# Tuning a nanobody against a Glutamicibacter halophytocola protein

This site posed a mixed chemical problem: hydrophobic side chains that favor burial lay beside charged ones that need water or a polar partner. The target was an unannotated Glutamicibacter halophytocola protein, possibly a single domain of it.

Target: MVLGHAFDIPGITVDTHFGRLSRRFEWTKSMDPVKVELEVGELIPQKEWTNLSQRMIWHGRRICHSRKPACGACPLAKICPSVGIGEMDKERAKLLVKTDKDFR

Starting nanobody: QVQLQESGGGLVQPGGSLRLSCAASGLFDGFSIMSWYRQAPGKERELVATTFIIGGTTQYADSVKGRFTISRDNAKNTVSLQMNSLKPEDTAVYYCNLEEFYGLGPENYWGQGTQVTVSS

The predicted pose of the binder on its target:
Amino acid sequence: MVLGHAFDIPGITVDTHFGRLSRRFEWTKSMDPVKVELEVGELIPQKEWTNLSQRMIWHGRRICHSRKPACGACPLAKICPSVGIGEMDKERAKLLVKTDKDFR
Amino acid sequence: QVQLQESGGGLVQPGGSLRLSCAASGLFDGFSIMSWYRQAPGKERELVATTFIIGGTTQYADSVKGRFTISRDNAKNTVSLQMNSLKPEDTAVYYCNLEEFYGLGPENYWGQGTQVTVSS
Repeated sequence: MVLGHAFDIPGITVDTHFGRLSRRFEWTKSMDPVKVELEVGELIPQKEWTNLSQRMIWHGRRICHSRKPACGACPLAKICPSVGIGEMDKERAKLLVKTDKDFR
Repeated sequence: QVQLQESGGGLVQPGGSLRLSCAASGLFDGFSIMSWYRQAPGKERELVATTFIIGGTTQYADSVKGRFTISRDNAKNTVSLQMNSLKPEDTAVYYCNLEEFYGLGPENYWGQGTQVTVSS
């Protein structure tokens, strides 16, 4: 099923990046992918679900890593309730940021 | 090509209330944040409140916690700042800010500002 169709019943595919970021943003506390989908889906307008999934995967791969997220280089640092769980020094955090070339 | 327009500023007595609004026009990514900043004469611009556009998470400066509430109305593309129990120290120009994120470099948009003056 292609997510994001305006008149279909779309779902949020909850992978490890989406789940991790949703918990770090405090949109959910759940580790259960089914509950994460339901809880985040209630917060986020359905028209945004496809783009949000793409943005969160991208953000999670480049900046908000599972190990030592690059918080000092994170543009969301001022809103993120989890800021500081990773590298806070701006110069060291920049070295942890990955680019598109790192994944090709 | 996002444009932001603030409104709702004015003169108010200490202990009074004001509600600021920020209207956003144009297309912007939902994975964004909107913030209110303020700048008093002779001081640097400081963050007051911020919110995810499409989530529920908000943050406030310590100096305004419990007195100010940021809220969003997606249907009207507006973000509001309810300002209660105002003090003379809250006197400043208040600016709306929107940050979009693609990759590493956010796009920043600023409004022109609205004056808030708290005096007896």

Every structure and every gain, loss or tie below was computed, not measured. Residues are numbered sequentially along each chain, not by an antibody scheme.

Initially, the binder's CDR2 covered target F25, W27 and I79, while CDR3 reached target P75 and L76. Binder D29 and E99 formed salt bridges with target R55 and K78, respectively. Each variant was compared with the working design, the best one so far.

## T50W and F52M

The T50W/F52M mutant was predicted to bind far less avidly than the starting design. Binder T50 had touched target I79, and F52 had lain against F25, W27 and I79. No reliable pose emerged, so crowding by tryptophan and loss of the phenyl ring were only possible explanations.

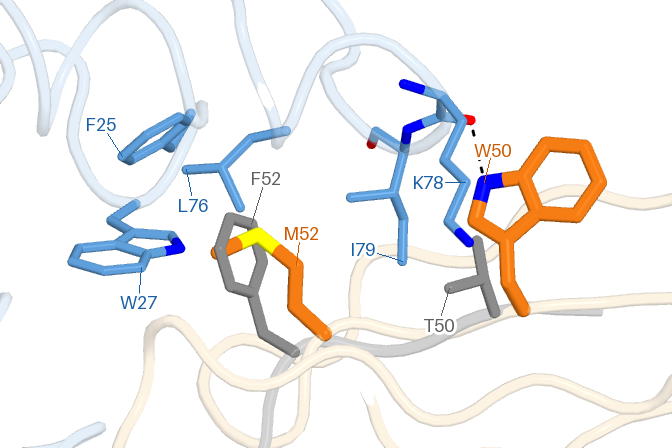
F52M and T50W near target F25, W27 and I79, with old side chains gray, new ones orange and target residues blue. The close-ups each come from a single predicted structure, whose polar contacts are dashed; the text follows the consensus of the predictions, so the two can differ.

## G30Y and F101H

The G30Y/F101H change was computed to be roughly neutral. In CDR1, tyrosine reached target I44, P45 and E48, but binder I54 lost the latter two, suggesting a trade. Histidine kept phenylalanine's contacts with target P75 and L76. Neither swap was retained.

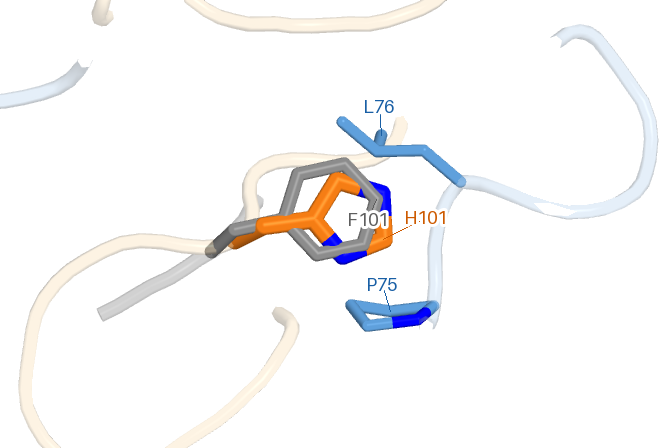
F101H beside target P75 and L76.

## F101D and Y102D

F101D with Y102D seemed to diminish predicted affinity sharply. These CDR3 rings had covered target P75, L76 and R55, and the variant had no dependable pose. Aspartate might suit an arginine, but burying charge beside proline and leucine was probably costly.

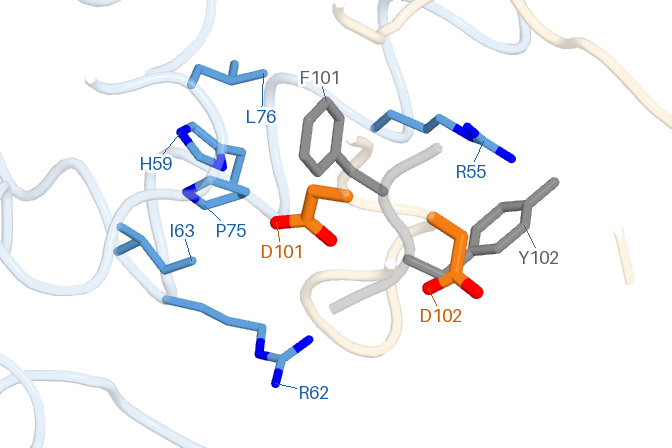
F101D and Y102D near target R55, P75 and L76.

## F31Y and Y102F

Introducing F31Y and Y102F greatly decreased modelled affinity. Binder F31 had contacted target F25, R55 and L76; tyrosine instead hydrogen-bonded to E48 and lay along N51, L52 and R55. Binder F102 kept target R55 and added H59. The new bonds may not have repaid the lost hydrophobic contacts, though neither swap was isolated.

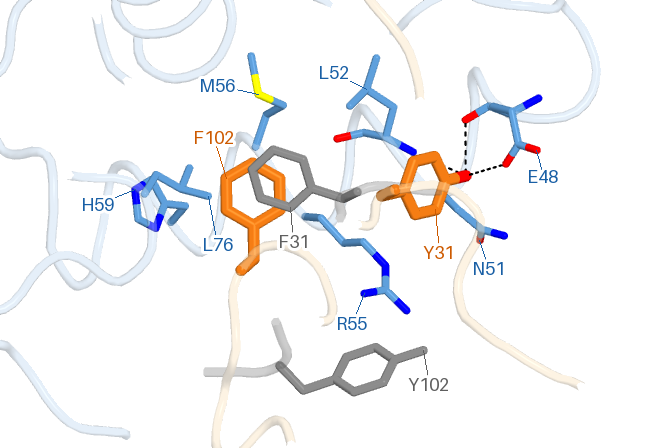
F31Y and Y102F near target E48, R55, H59 and L76.

## G56P and F101V

The G56P/F101V mutant was expected to bind more avidly and became the working design. Binder G56 had only grazed target W27, whereas proline nestled against W27 and L43 and may have stiffened CDR2. The smaller valine still covered target P75 and L76, and binder D29 gained a hydrogen bond to target N51. Either swap could have driven the gain.

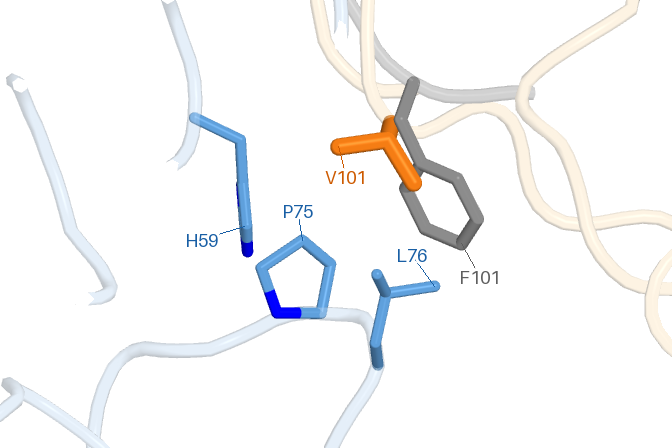
F101V beside target H59, P75 and L76.

## G55A and N97T

The G55A/N97T change helped predicted binding, and both swaps were carried forward. Alanine's methyl turned a glancing approach to target W27 into real contact, although binder P56 lost that ring. In CDR3, N97 had skimmed target K78, and threonine had no lasting partner. A less flexible CDR2 was one possible reason for the gain.

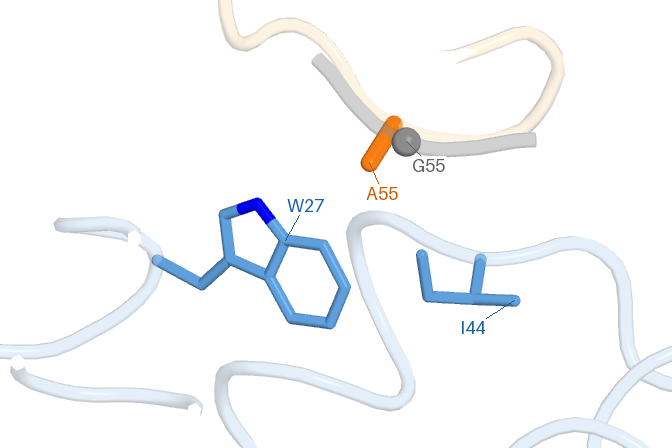
G55A beside target W27 and I44.

## G30V and T57N

G30V with T57N seemed to leave computed affinity intact, so the working design stood. Valine reached target L52 and R55, which glycine had not, but binder F31 lost L52. In CDR2, asparagine preserved threonine's hydrogen bonds to target W27 and the F25 backbone while giving up P81. Gains and losses plausibly cancelled.

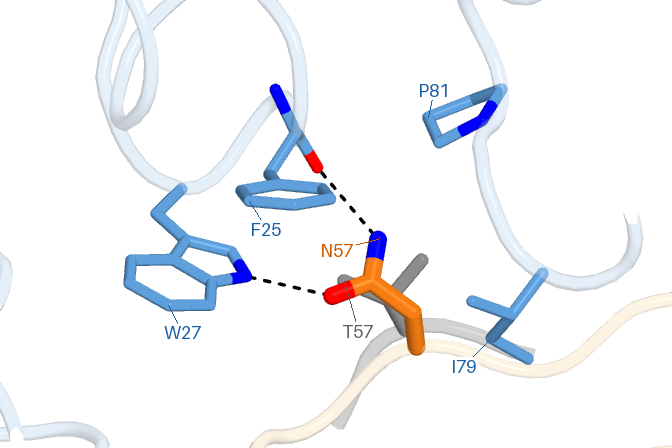
T57N among target F25, W27, I79 and P81.

## Q59I and G103Y

Introducing Q59I and G103Y decreased predicted affinity. Isoleucine merely matched glutamine's contact with target I79, and tyrosine found no stable partner where glycine had brushed target R55. Binder Y102 lost its hydrogen bond to target H59, perhaps because replacing the neighboring glycine reshaped CDR3.

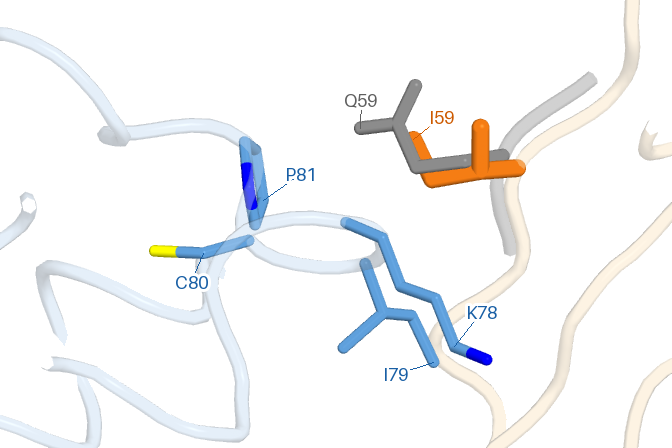
Q59I near target K78, I79 and P81.

## F31T, T51S and T57E

The F31T/T51S/T57E mutant was expected to bind far less avidly and gave no trustworthy pose. Binder F31 had spanned target L52, R55, M56 and L76, a lot for threonine to cover. Glutamate added charge where T57 had bonded to target F25 and W27, while T51 had hardly met the target. The blame could not be divided.

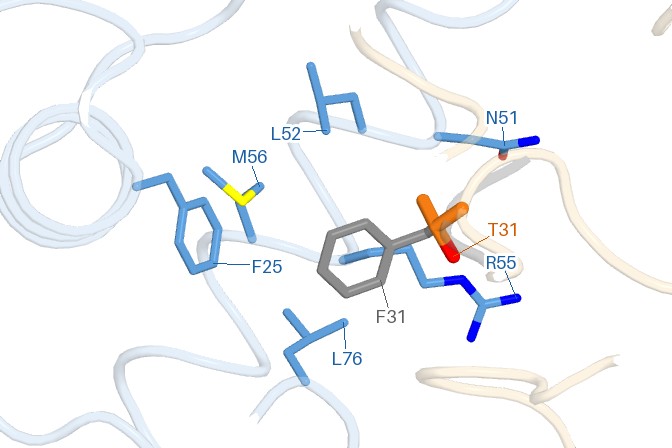
F31T near target L52, R55, M56 and L76.

## G30V, T57N and E100N

The G30V/T57N/E100N change was about neutral for modelled binding and was not kept. Valine contacted target I44, L52 and R55, and asparagine 57 again held the bonds to F25 and W27. Neither residue at binder position 100 engaged the target steadily, consistent with that charge mattering little.

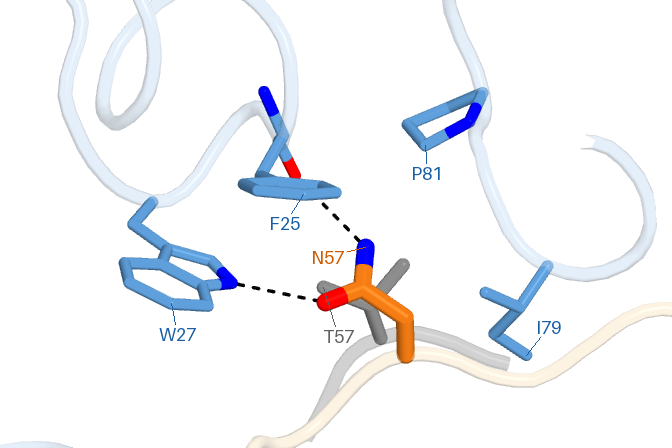
T57N beside target F25, W27 and I79.

## F31L, S35Y and G103N

F31L, S35Y and G103N together seemed to diminish predicted affinity. Leucine kept target L52 and R55 but missed M56 and L76, suggesting that the ring's reach mattered. Tyrosine 35, like serine, scarcely met target K78, and framework Y37 lost its hydrogen bond to that lysine. Asparagine 103 found no regular partner.

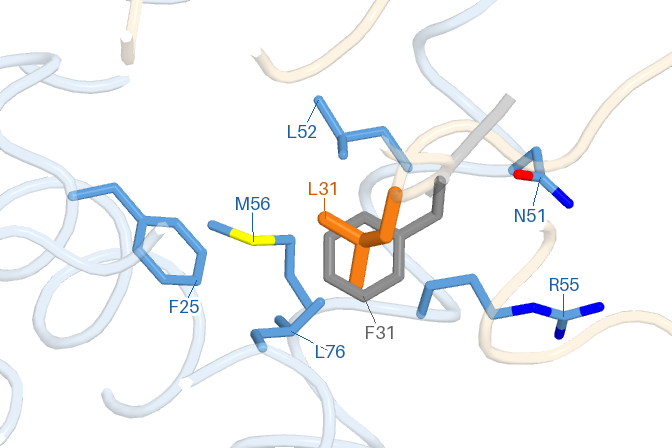
F31L near target L52, R55, M56 and L76.

## G30V, T57N and P106V

Introducing G30V, T57N and P106V increased computed affinity, and all three entered the working design. Valine 30 lay against target E48, L52 and R55, and asparagine kept the usual hydrogen bonds. In CDR3, valine 106 reached target P75, where proline had made no persistent contact. Binder S35 also bonded to target K78. Since G30V/T57N alone had tied, P106V probably made the difference in this background.

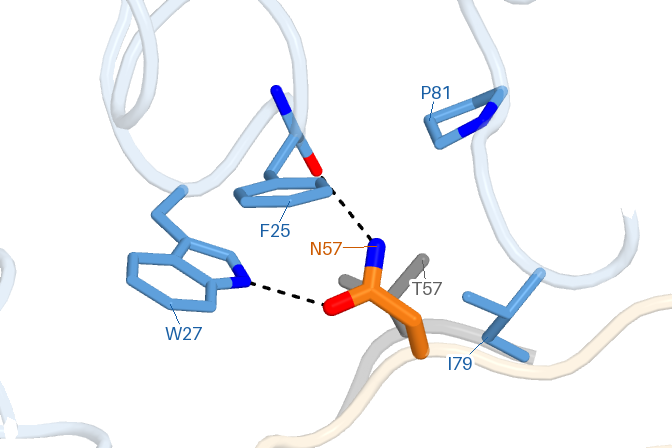
T57N near target F25, W27, I79 and P81.

## D29Q, F52Y and V106I

The D29Q/F52Y/V106I mutant was predicted to bind much less avidly, and its pose moved. Glutamine reduced the salt bridge with target R55 to a hydrogen bond and lost N51. Tyrosine kept target I79 but lost F25 and L76, perhaps because its hydroxyl suited that greasy patch poorly. Isoleucine still touched target P75.

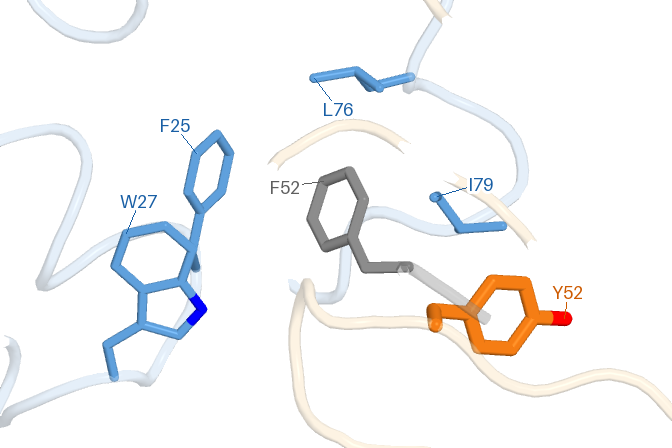
F52Y near target F25, L76 and I79.

## D29P and V30S

The D29P/V30S change badly hurt predicted binding. Proline gave up aspartate's links to target N51 and R55. Serine bonded to N51 but shed valine's contacts with E48, L52 and R55. As position 30 had tolerated glycine, the missing salt bridge or proline's backbone constraint seemed the likelier cause.

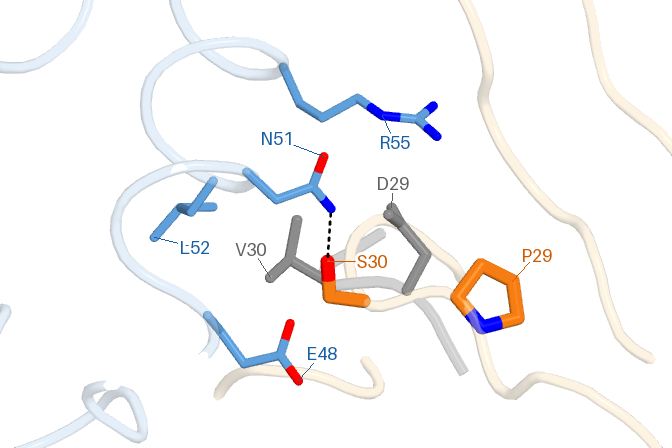
D29P and V30S near target E48, N51, L52 and R55.

## T50L, F52I and V101L

T50L, F52I and V101L seemed to diminish modelled affinity severely, and the binder shifted. Leucine 50 kept target K78 and I79, but isoleucine 52 held only I79, losing F25 and L76. Leucine 101 retained target P75 and L76 without valine's backbone hydrogen bond to R55. Binder S35 and Y37 both released target K78. Losing the ring may have unseated the interface.

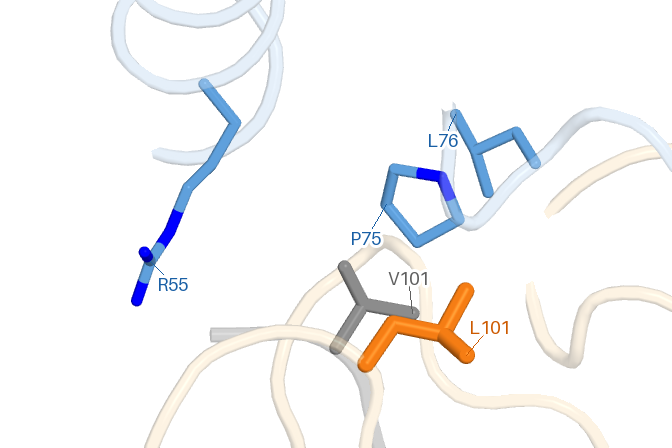
V101L beside target R55, P75 and L76.

## F28P, I53V and V101F

Introducing F28P, I53V and V101F decreased expected affinity. Binder positions 28 and 53 had no steady target contacts before or after, and phenylalanine matched valine at target R55, P75 and L76. Local contacts thus did not explain the drop, though binder D29 and S35 lost their bonds to target N51 and K78.

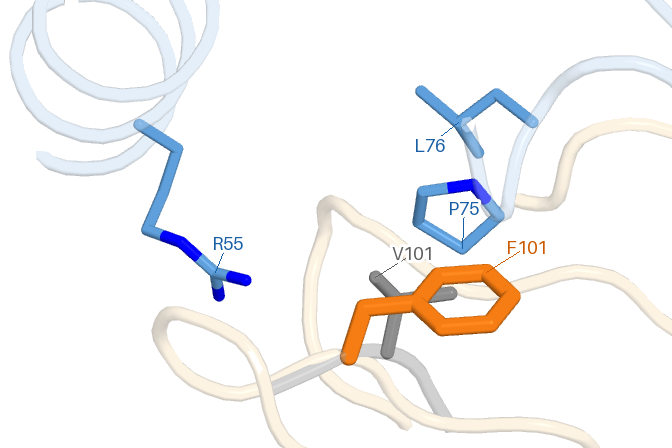
V101F beside target R55, P75 and L76.

## V30P and F31Y

The V30P/F31Y mutant was predicted to bind about as well as the working design and was not adopted. Proline kept only target E48. Tyrosine held target R55 and M56, trading H59 and L76 for L52. The earlier F31Y/Y102F loss therefore probably reflected Y102F or the different background, rather than a general intolerance of tyrosine.

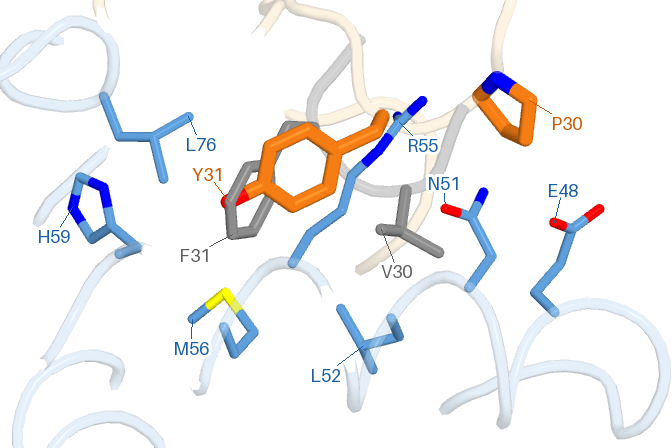
V30P and F31Y near target E48, L52, R55 and M56.

## What this target wants from a binder

The best design carried G30V, G55A, G56P, T57N, N97T, F101V and P106V. It had a confidently modelled interface and was predicted to bind far better than the start.

Final nanobody: QVQLQESGGGLVQPGGSLRLSCAASGLFDVFSIMSWYRQAPGKERELVATTFIIAPNTQYADSVKGRFTISRDNAKNTVSLQMNSLKPEDTAVYYCTLEEVYGLGVENYWGQGTQVTVSS

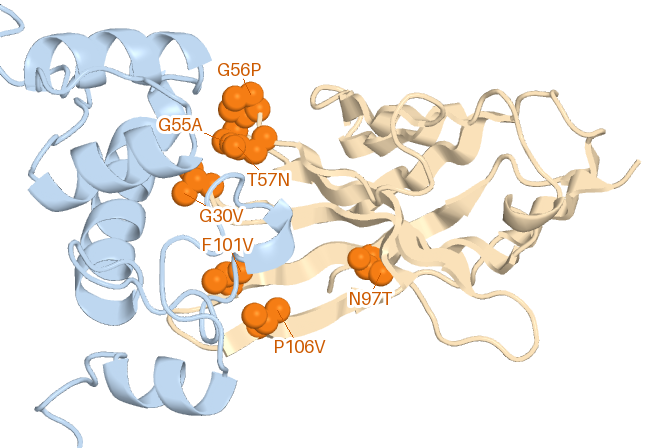
The final complex, with the target pale blue, the binder pale orange and changed side chains as orange spheres.

The predictions favored an aromatic ring at binder position 31, along target R55 and M56, and phenylalanine at 52, against target F25, L76 and I79. They favored polar partners for the target's charges: D29 for R55, and S35, Y37 and E99 for K78. Binder position 57 accepted threonine or asparagine, both bonding to target W27 and the F25 backbone.

Around these anchors, the preferred designs used compact nonpolar residues: binder A55 and P56 at target W27, and V101 and V106 at target P75. Binder position 30 was fairly permissive. Variants that replaced D29, F52 or G103, enlarged T50, shrank F31 or put acids at 101 and 102 were all predicted to bind worse, although each of those swaps came with others.